The starting design is a 67-residue minibinder, two helices joined by a loop, that lays both helices against its target, a GGDEF domain-containing protein from Candidatus Melainabacteria bacterium.

Target sequence: MSDDKKAKEAEFYRRIAELRSKNNQFPWTSGEIPIFELPKEQTKLHADAEAEDSHMSLDEIERRVLMDLVAPTYNFRTFYKRLNYELKRANRYDRALSLLVVAIDGLTDIGKSRGMEVHDNIVAAGAAVMLTSIRDIDLIGRCREDAFGIILPETPRSGAEVAAERIRTRLENYEVVIKGRSYLVSVSIGVSCFSGRPLVDSGYGQGPSVEDVFACAAEAVMFRMSNGGNGITFADELDMSRR

Starting binder: MSKEEKKKEKFEKLKKALEAMEEELNILYEYIKKNGGKSSKEIEEIVLRIVKYMKELWIQAFDLLWE

In silico complex, binder last:
């Protein structure tokens, strides 16, 4: 008899219901944003228990939780969590960390004029080139329909410049052929560098947040895209304090 | 409230919602893991919906940082 299993299932649904009750001011609990309905504890569990084996393995679930569906990279959720972890680690050990935001020039327009199949093929091809252009300890994730983030642990500004230039050069005039039509791509790269935590009166400061690092790199890549594309802009070359 | 203050407030709301959804996903994942990696089709669909919805919310959050 599975009294332990029934008790665990009841506790599981109790915890979910409790969490949703505490977050009732969030849009996803009010029906304003599409949300799922949790199964009723008894009726839905009985139906589920009568079903045969699951059609999805734990590995497949993990893949969908971690990876982008189009590009061979992490999805944004995973990338954001890893960036937060790496920033905390860099601050704790006073190590450098750099973030690249790599946007494929003109991809939004190609998607509108040629469709999502062409868009997705170009995204996947670009990501594959980026992936082969970085170290094993570097992390790449999809952060936008036309852009990727690349975390460069223990990498100061000079190292980030080398990595960014390698990626830019390998993608410059890169040809993707889809159904007999050629698409030339290039990338715009924004670079945000954390060179060490600041020293303040009471010791070391906290360093930048994930949001600050992303925003700086995003502004840099947008500047590059607006100024001819196919290039690299460092966030520290833009006067963020005078915006 | 300024335009920048409104963007920061919206971003923090999205971040808090995503953190709450992350906790829900972790609870579901641990349940599946404790059940030998097996789960009902309905629970699997809930997990996939959470993942999809979180992706949509993360895109919105990142777009606030992008613009």
């Amino acid at each position: 008899m599975s009294d332990d299993k029934k008790a665990k299932e009841a506790e599981f649904y109790r915890r979910i219901a409790e969490l949703r009750s505490k977050n009732n001011q969030f849009p996803w609990t009010s029906g304003e944003i599409p949300i799922f309905e949790l199964p009723k504890e008894q009726t839905k569990l009985h139906a589920d228990a009568e079903a045969e084996d699951s059609h999805m393995s734990l590995d497949e679930i993990e893949r969908r939780v971690l990876m982008d569906l189009v590009a061979p990279t992490y999805n944004f959720r995973t990338f954001y969590k890893r960036l937060n972890y790496e920033l905390k680690r860099a601050n704790r050990y006073d190590r450098a960390l750099s973030l690249l935001v790599v946007a494929i020039d003109g991809l939004t327009d190609i998607g509108k004029s040629r469709g999502m199949e062409v868009h997705d093929n170009i995204v996947a091809a670009g990501a594959a080139v980026m992936l082969t252009s970085i170290r094993d300890i570097d992390l790449i994730g999809r952060c936008r329909e036309d852009a990727f983030g690349i975390i460069l642990p223990e990498t100061p500004r000079s190292g980030a410049e080398v990595a960014a230039e390698r990626i830019r050069t390998r993608l410059e005039n890169y040809e993707v052929v889809i159904k007999g039509r050629s698409y030339l791509v290039s990338v715009s790269i924004g670079v945000s560098c954390f060179s060490g935590r600041p020293l303040v009166d009471s010791g070391y400061g906290q360093g930048p947040s994930v949001e600050d690092v992303f925003a700086c790199a995003a502004e840099a890549v947008m500047f590059r895209m607006s100024n001819g594309g196919n290039g690299i802009t460092f966030a520290d070359e833009l006067d963020m304090s005078r915006r | 409230m300024s335009k920048e203050e409104k963007k920061k407030e919206k971003f923090e709301k999205l971040k808090k919602a995503l953190e709450a959804m992350e906790e829900e996903l972790n609870i579901l994942y641990e349940y599946i893991k404790k059940n030998g990696g097996k789960s009902s089709k309905e629970i699997e669909e809930i997990v996939l919906r959470i993942v999809k919805y979180m992706k949509e919310l993360w895109i919105q959050a990142f777009d606030l940082l992008w613009e």

From the binder's first helix, Lys15 forms a salt bridge with target Glu211, Glu22 pairs with target Arg77 and Lys81, and Tyr29 hydrogen-bonds to target Glu62. The second helix sets Glu44 against target His55 and Met56, and farther along presents the aromatic rings of Trp58, Phe62 and Trp66 to a largely nonpolar surface. All structures and binding changes here come from computation, not from laboratory measurement.

Problem: What happens when the second helix takes Glu44Met, Ile46Leu, Ile50Leu and Leu65Gln?

Solution: Predicted affinity falls. Methionine cannot repeat the side-chain hydrogen bonding of Glu44 to target His55, and glutamine makes position 65, beside target Glu211, polar. Either might matter, but the mutant cannot be placed reliably, and the starting design remains the current lead.

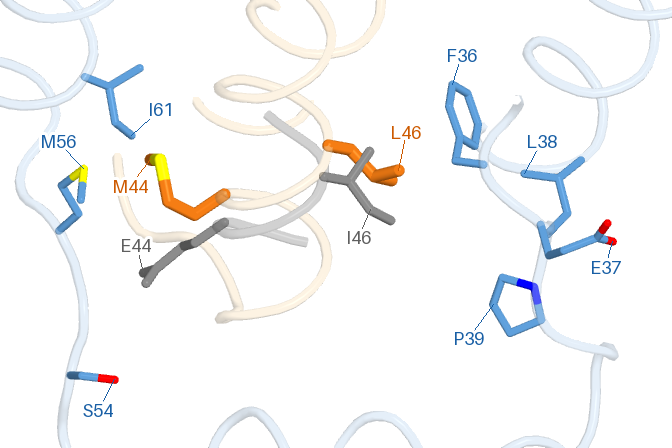
Glu44Met and Ile46Leu near target Leu38, Ser54 and Met56, with old side chains gray, new ones orange and target residues blue. Only one of the repeated predictions is pictured each time, with dashes for its possible hydrogen bonds; a bond that most other predictions lack is treated as absent in the text.

Problem: How does the binder respond to Glu24Ala, Arg49Pro and Leu65Phe?

Solution: This mutant underperforms in silico. Alanine gives up the salt bridge from Glu24 to target Arg20, while proline, which lacks a backbone NH, may distort the second helix where Arg49 meets target Phe36. Without a dependable pose, both explanations remain inferences.

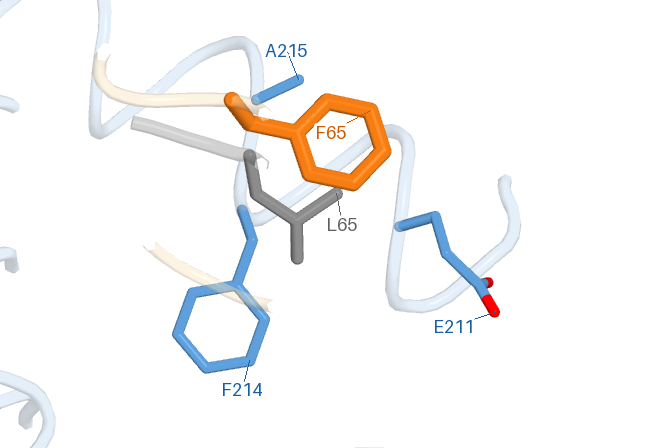
Leu65Phe beside target Glu211, Phe214 and Ala215.

Problem: What do Tyr29Ile, Lys38Ile, Val51Leu and Trp66Phe do together?

Solution: They are predicted to weaken binding. Isoleucine lacks the hydroxyl that Tyr29 offers target Glu62, and phenylalanine is smaller than the tryptophan lying against target Val101, Ala147 and their neighbours. The new contacts are uncertain, and this mutant cannot separate the four effects.

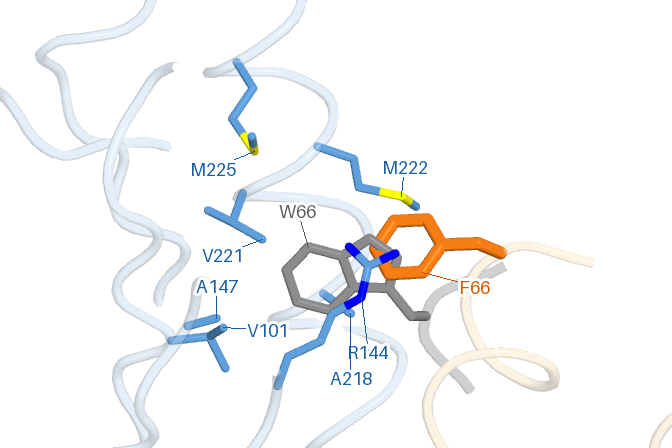
Trp66Phe, overlaid on the earlier pose, among target Val101, Ala147 and Met222.

Problem: Where do Ile27Met, Ile50Gly and Asp63Glu take the design?

Solution: The result is inferior by the score, with no trustworthy placement. Glycine removes the side chain resting on target Phe36 and tends to loosen helices. The other substitutions could disturb packing on target Phe12 and Ile16, or the salt bridge to target Arg144.

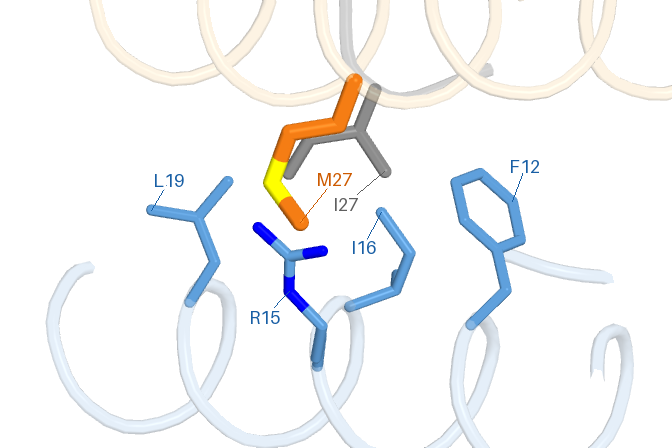
Ile27Met with target Phe12, Arg15, Ile16 and Leu19.

Problem: What does the loop substitution Lys38Ile do alone?

Solution: Predicted affinity is lower. Lys38 has no stable target contact in the current lead, and the mutant's pose is unresolved, so contacts do not explain this. Perhaps a branched, nonpolar residue suits the loop poorly.

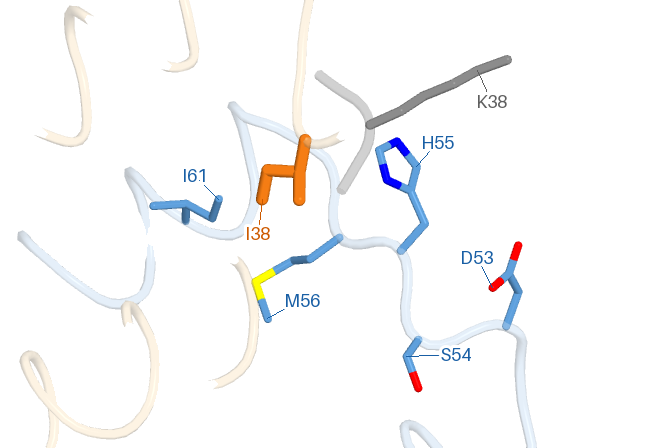
Lys38Ile near target Ser54, His55 and Met56.

Problem: How do Leu57Val, Trp58Leu and Phe62Tyr fare in the second helix?

Solution: The trio underperforms in silico and leaves the binder's position in doubt. Leucine offers less surface than Trp58 spreads over target Phe76, Arg77 and Tyr80. Tyrosine adds a hydroxyl where Phe62 meets target Phe76, Cys143 and Phe214, a possible cost if it is buried without a partner.

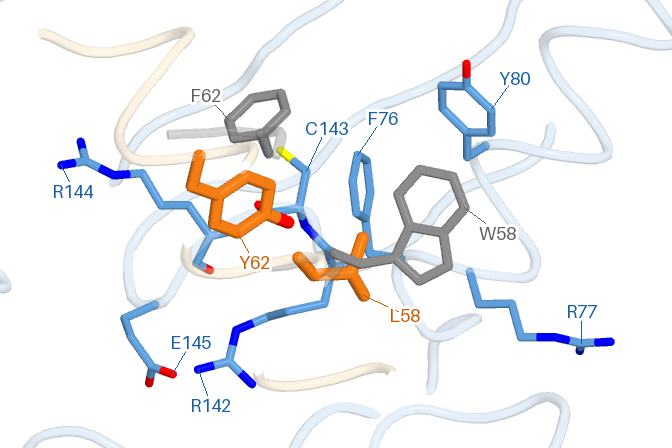
Phe62Tyr and Trp58Leu, overlaid on the earlier pose, with target Phe76, Tyr80 and Cys143.

Problem: What follows from adding three aromatic rings through Ala17Phe, Ile32Tyr and Glu42Trp?

Solution: Predicted affinity falls. Ala17 only grazes target Trp28, Ile32 lightly brushes target Leu58 and Ile61, and Glu42 has no regular partner. The larger rings may not fit, though no reliable structure is available to show it.

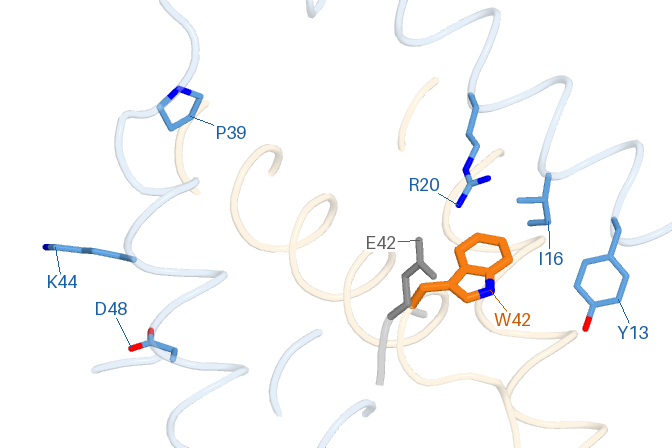
Glu42Trp with target Tyr13, Ile16 and Pro39.

Problem: What is the effect of Tyr31Glu, Arg49Val, Lys52Arg and Tyr53Gln?

Solution: Predicted affinity rises sharply, and this mutant becomes the current lead. Val49 keeps the contact with target Phe36 and adds target Pro39, nonpolar partners that plausibly suit valine. Position 53 moves from target Pro34 to Phe36, position 31 releases target Phe12, and position 52 stays unengaged. The binder also shifts, bringing Ile46 onto target Leu38 and Val47 onto target Ile61, while Val51 trades target Val65 for Arg64. No single substitution can claim the gain.

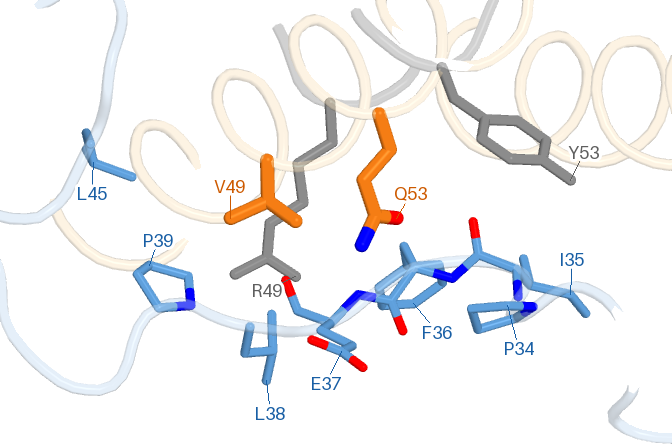
Tyr53Gln and Arg49Val along target Pro34, Phe36 and Pro39.

Problem: How does Trp66Phe behave by itself?

Solution: It is far inferior by the score. Trp66 nestles among target Val101, Arg144, Ala147, Phe214, Ala218, Val221 and Met222. The mutant has no convincing pose, but the likely reading is that a single ring cannot fill this mostly hydrophobic pocket as tryptophan's fused rings do.

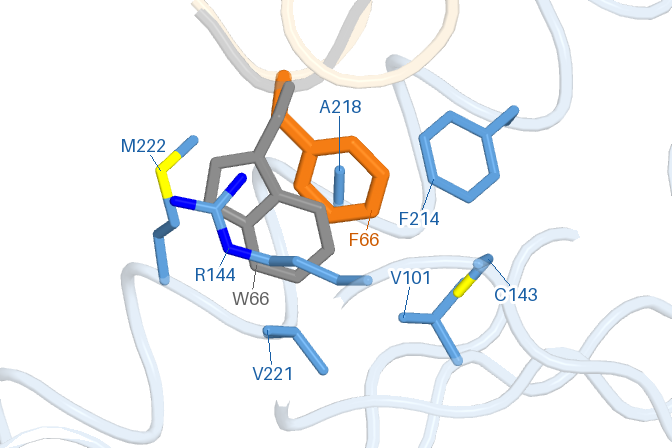
Trp66Phe, overlaid on the earlier pose, with target Val101, Phe214, Ala218 and Val221.

Problem: What comes of lengthening one side chain with Val51Leu?

Solution: The substitution is predicted to strengthen binding and is carried forward. Leucine lies against target Arg64, just as valine does, and the pose adjusts. No new partner explains the gain, which may reflect a snugger fit or leucine's greater preference for helices.

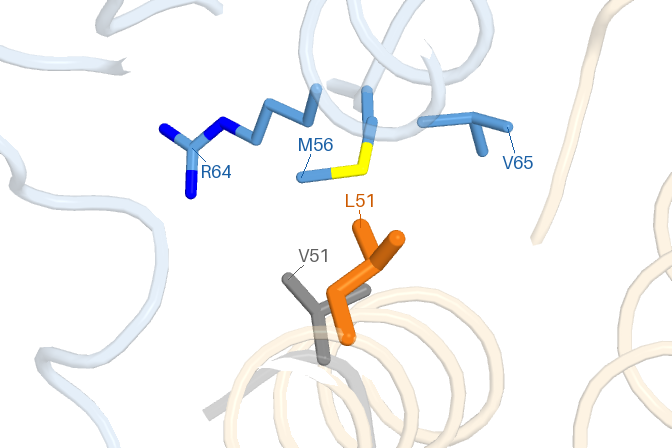
Val51Leu beside target Met56, Arg64 and Val65.

Problem: What does Glu44Thr do near the start of the second helix?

Solution: Predicted affinity is essentially unchanged, so the current lead stands. Glu44 hydrogen-bonds to the backbone of target His55 and Met56, whereas the shorter threonine rests on target Ser54. In the shifted pose, binder Ser39 bonds to the backbone of target Met56, perhaps making up the difference.

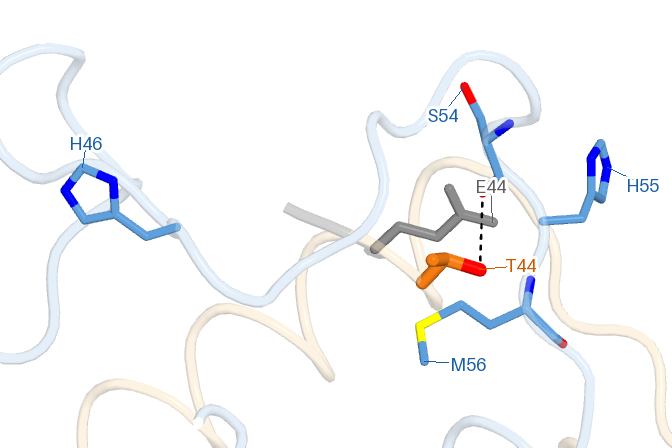
Glu44Thr with target Ser54, His55 and Met56.

Problem: How does a mutant carrying Glu22Asp, Ile43Thr, Glu44Thr and Trp66Phe compare?

Solution: Its predicted affinity is much lower. Asp22 preserves the salt bridges to target Arg77 and Lys81, and Thr44 touches target Met56, but position 43 loses target Phe12 and Tyr13. Phe66 stays in the pocket without reaching target Val101, Ala147 or Phe214. Given its effect alone, Trp66Phe is the main suspect.

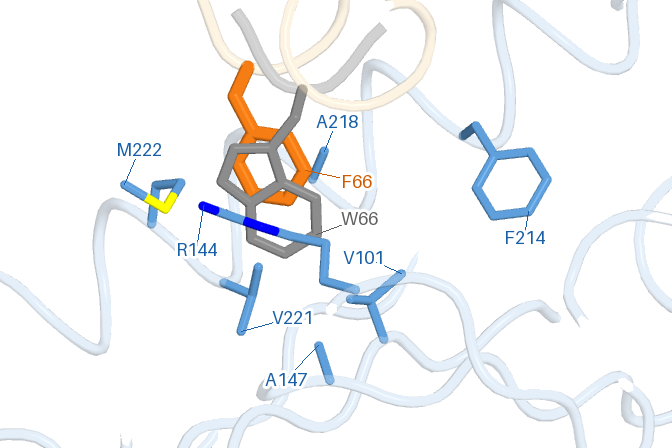
Trp66Phe among target Val101, Ala147, Phe214 and Met222.

Problem: What if Ile43Thr and Glu44Thr come with Ile27Ala and Ser39Ala instead?

Solution: This combination outperforms the current lead in silico and replaces it. Position 27 lets go of target Leu19, and position 43 of target Phe12 and Tyr13. Meanwhile the binder's loop settles against the target, with backbone-to-backbone hydrogen bonds from Ala39 to target Met56 and from Gly37 to target Leu58. Thr44 also bonds to the backbone of target Met56. This pairing appears to outweigh the lost packing, although the credit belongs to the set.

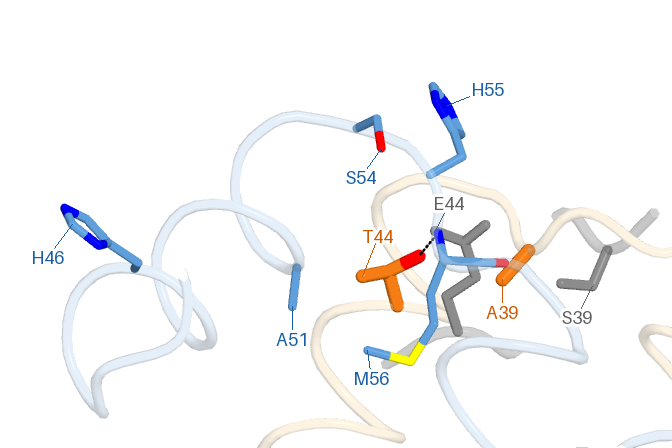
Glu44Thr and Ser39Ala beside target Ser54, His55 and Met56.

Problem: What results from Phe11Tyr, Ile32Val and Glu45Lys?

Solution: Predicted affinity is higher, and all three are kept. Tyr11 gives up the contact of Phe11 with target Tyr80 but gains a hydrogen bond to target Glu211, a natural partner for a hydroxyl. Val32 touches target Ile61 as well as Leu58. Position 45, previously unengaged, now brings a positive charge just within reach of target Glu52, which binder Leu48 also meets as the pose shifts. Any of these may contribute.

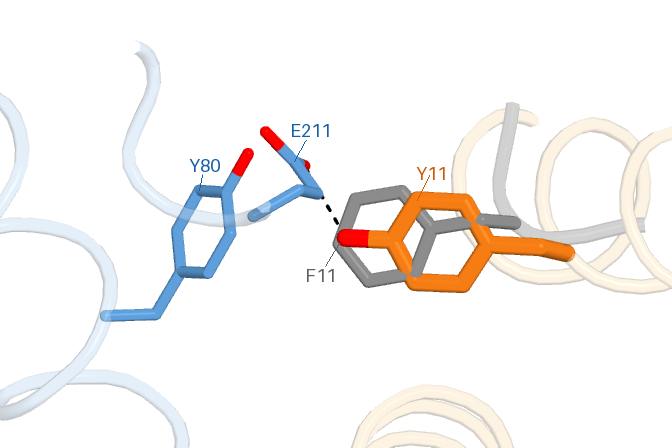
Phe11Tyr with target Tyr80 and Glu211.

Problem: How do Asn26Phe, Lys41Leu, Thr44Ile and Phe62Gln affect the design?

Solution: They are predicted to weaken binding greatly, and the pose becomes uncertain. Glutamine puts a polar amide where Phe62 sits among target Phe76, Phe79, Tyr80, Cys143 and Phe214. Isoleucine lacks the hydroxyl with which Thr44 engages the backbone of target Ser54 and Met56. Both are plausible causes, though neither is tested alone.

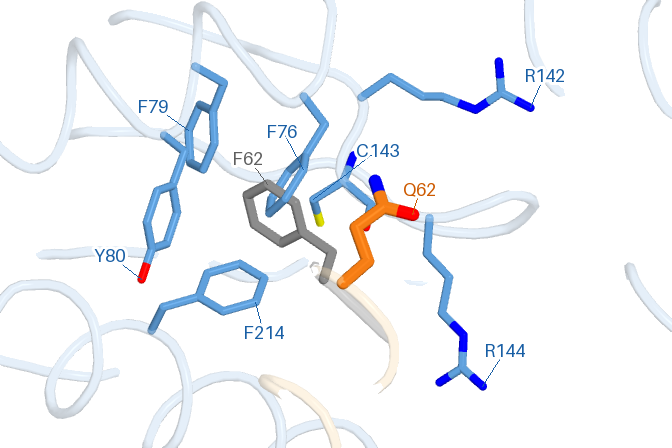
Phe62Gln among target Phe76, Phe79, Tyr80 and Phe214.

Problem: What happens when Gly36Asp adds a charge to the loop?

Solution: The mutant is about level by the score and is not adopted. Neither residue makes a lasting target contact. Binder Tyr29 loses touch with target Ile61, and Trp66 loses a hydrogen bond to the backbone of target Cys143, apparently at little cost.

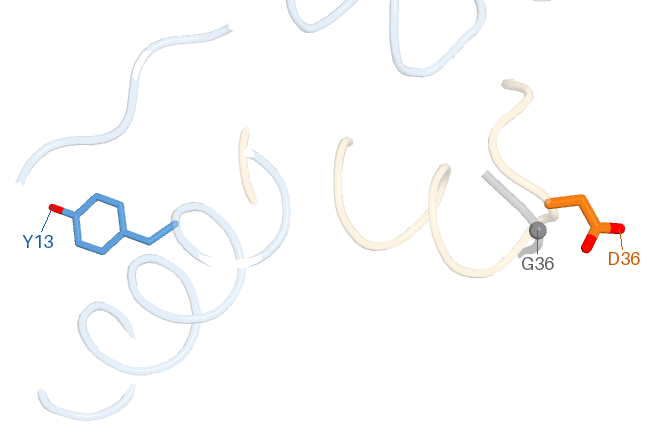
Gly36Asp shown with target Tyr13.

Problem: What do Asn26Gly, Lys33Met, Lys45Asn and Leu51Tyr bring?

Solution: Predicted affinity falls steeply, and no reliable pose emerges. Leu51 fits against target Arg64 and Val65, where tyrosine may be too bulky. Glycine could also destabilize the first helix, and Met33 could alter the contact with target Leu58, so the cause stays open.

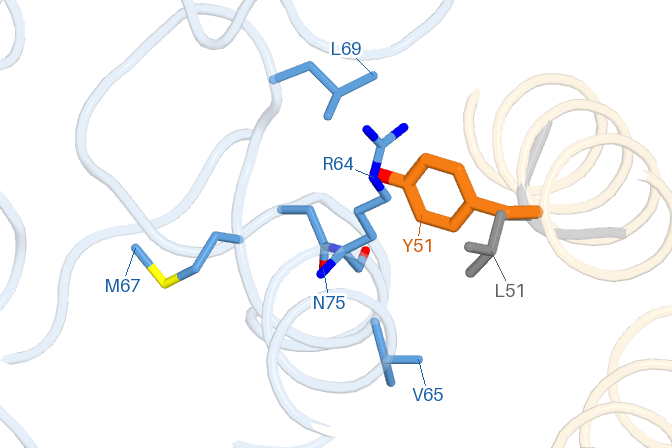
Leu51Tyr, overlaid on the earlier pose, near target Arg64, Val65 and Leu69.

The best design overall carries Phe11Tyr, Ile27Ala, Tyr31Glu, Ile32Val, Ser39Ala, Ile43Thr, Glu44Thr, Glu45Lys, Arg49Val, Val51Leu, Lys52Arg and Tyr53Gln. Its predicted affinity is far higher than the starting design's, and its interface is modelled with confidence.

Final binder: MSKEEKKKEKYEKLKKALEAMEEELNALYEEVKKNGGKASKETTKIVLVILRQMKELWIQAFDLLWE

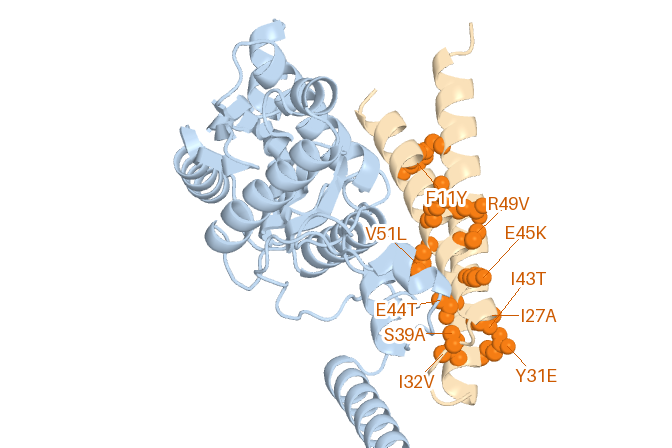
The whole final complex, with the target pale blue, the binder pale orange and side chains that differ from the start as orange spheres.

Against this target, the predictions favor large aromatic anchors on the binder's second helix. Trp66, in the pocket around target Val101, Phe214 and Val221, has the most direct support. Trp58 and Phe62 cover the patch around target Phe76 and Tyr80, though their replacements are tested only in groups. Midway along the helix, leucine is preferred to valine at position 51, against target Arg64 and Val65.

Around these anchors, the favored design matches polar groups: Tyr11 and Lys15 to target Glu211, an acid at position 22 to target Arg77 and Lys81, and Tyr29 to target Glu62. Small residues, Gly37, Ala39 and Thr44, hydrogen-bond to the target backbone between Ser54 and Leu58.

The predictions argue directly against phenylalanine at binder position 66 and isoleucine in place of Lys38. More tentatively, they discourage proline or glycine within the helices, a smaller side chain at 58, polar groups at 62 and a bulky ring at 51.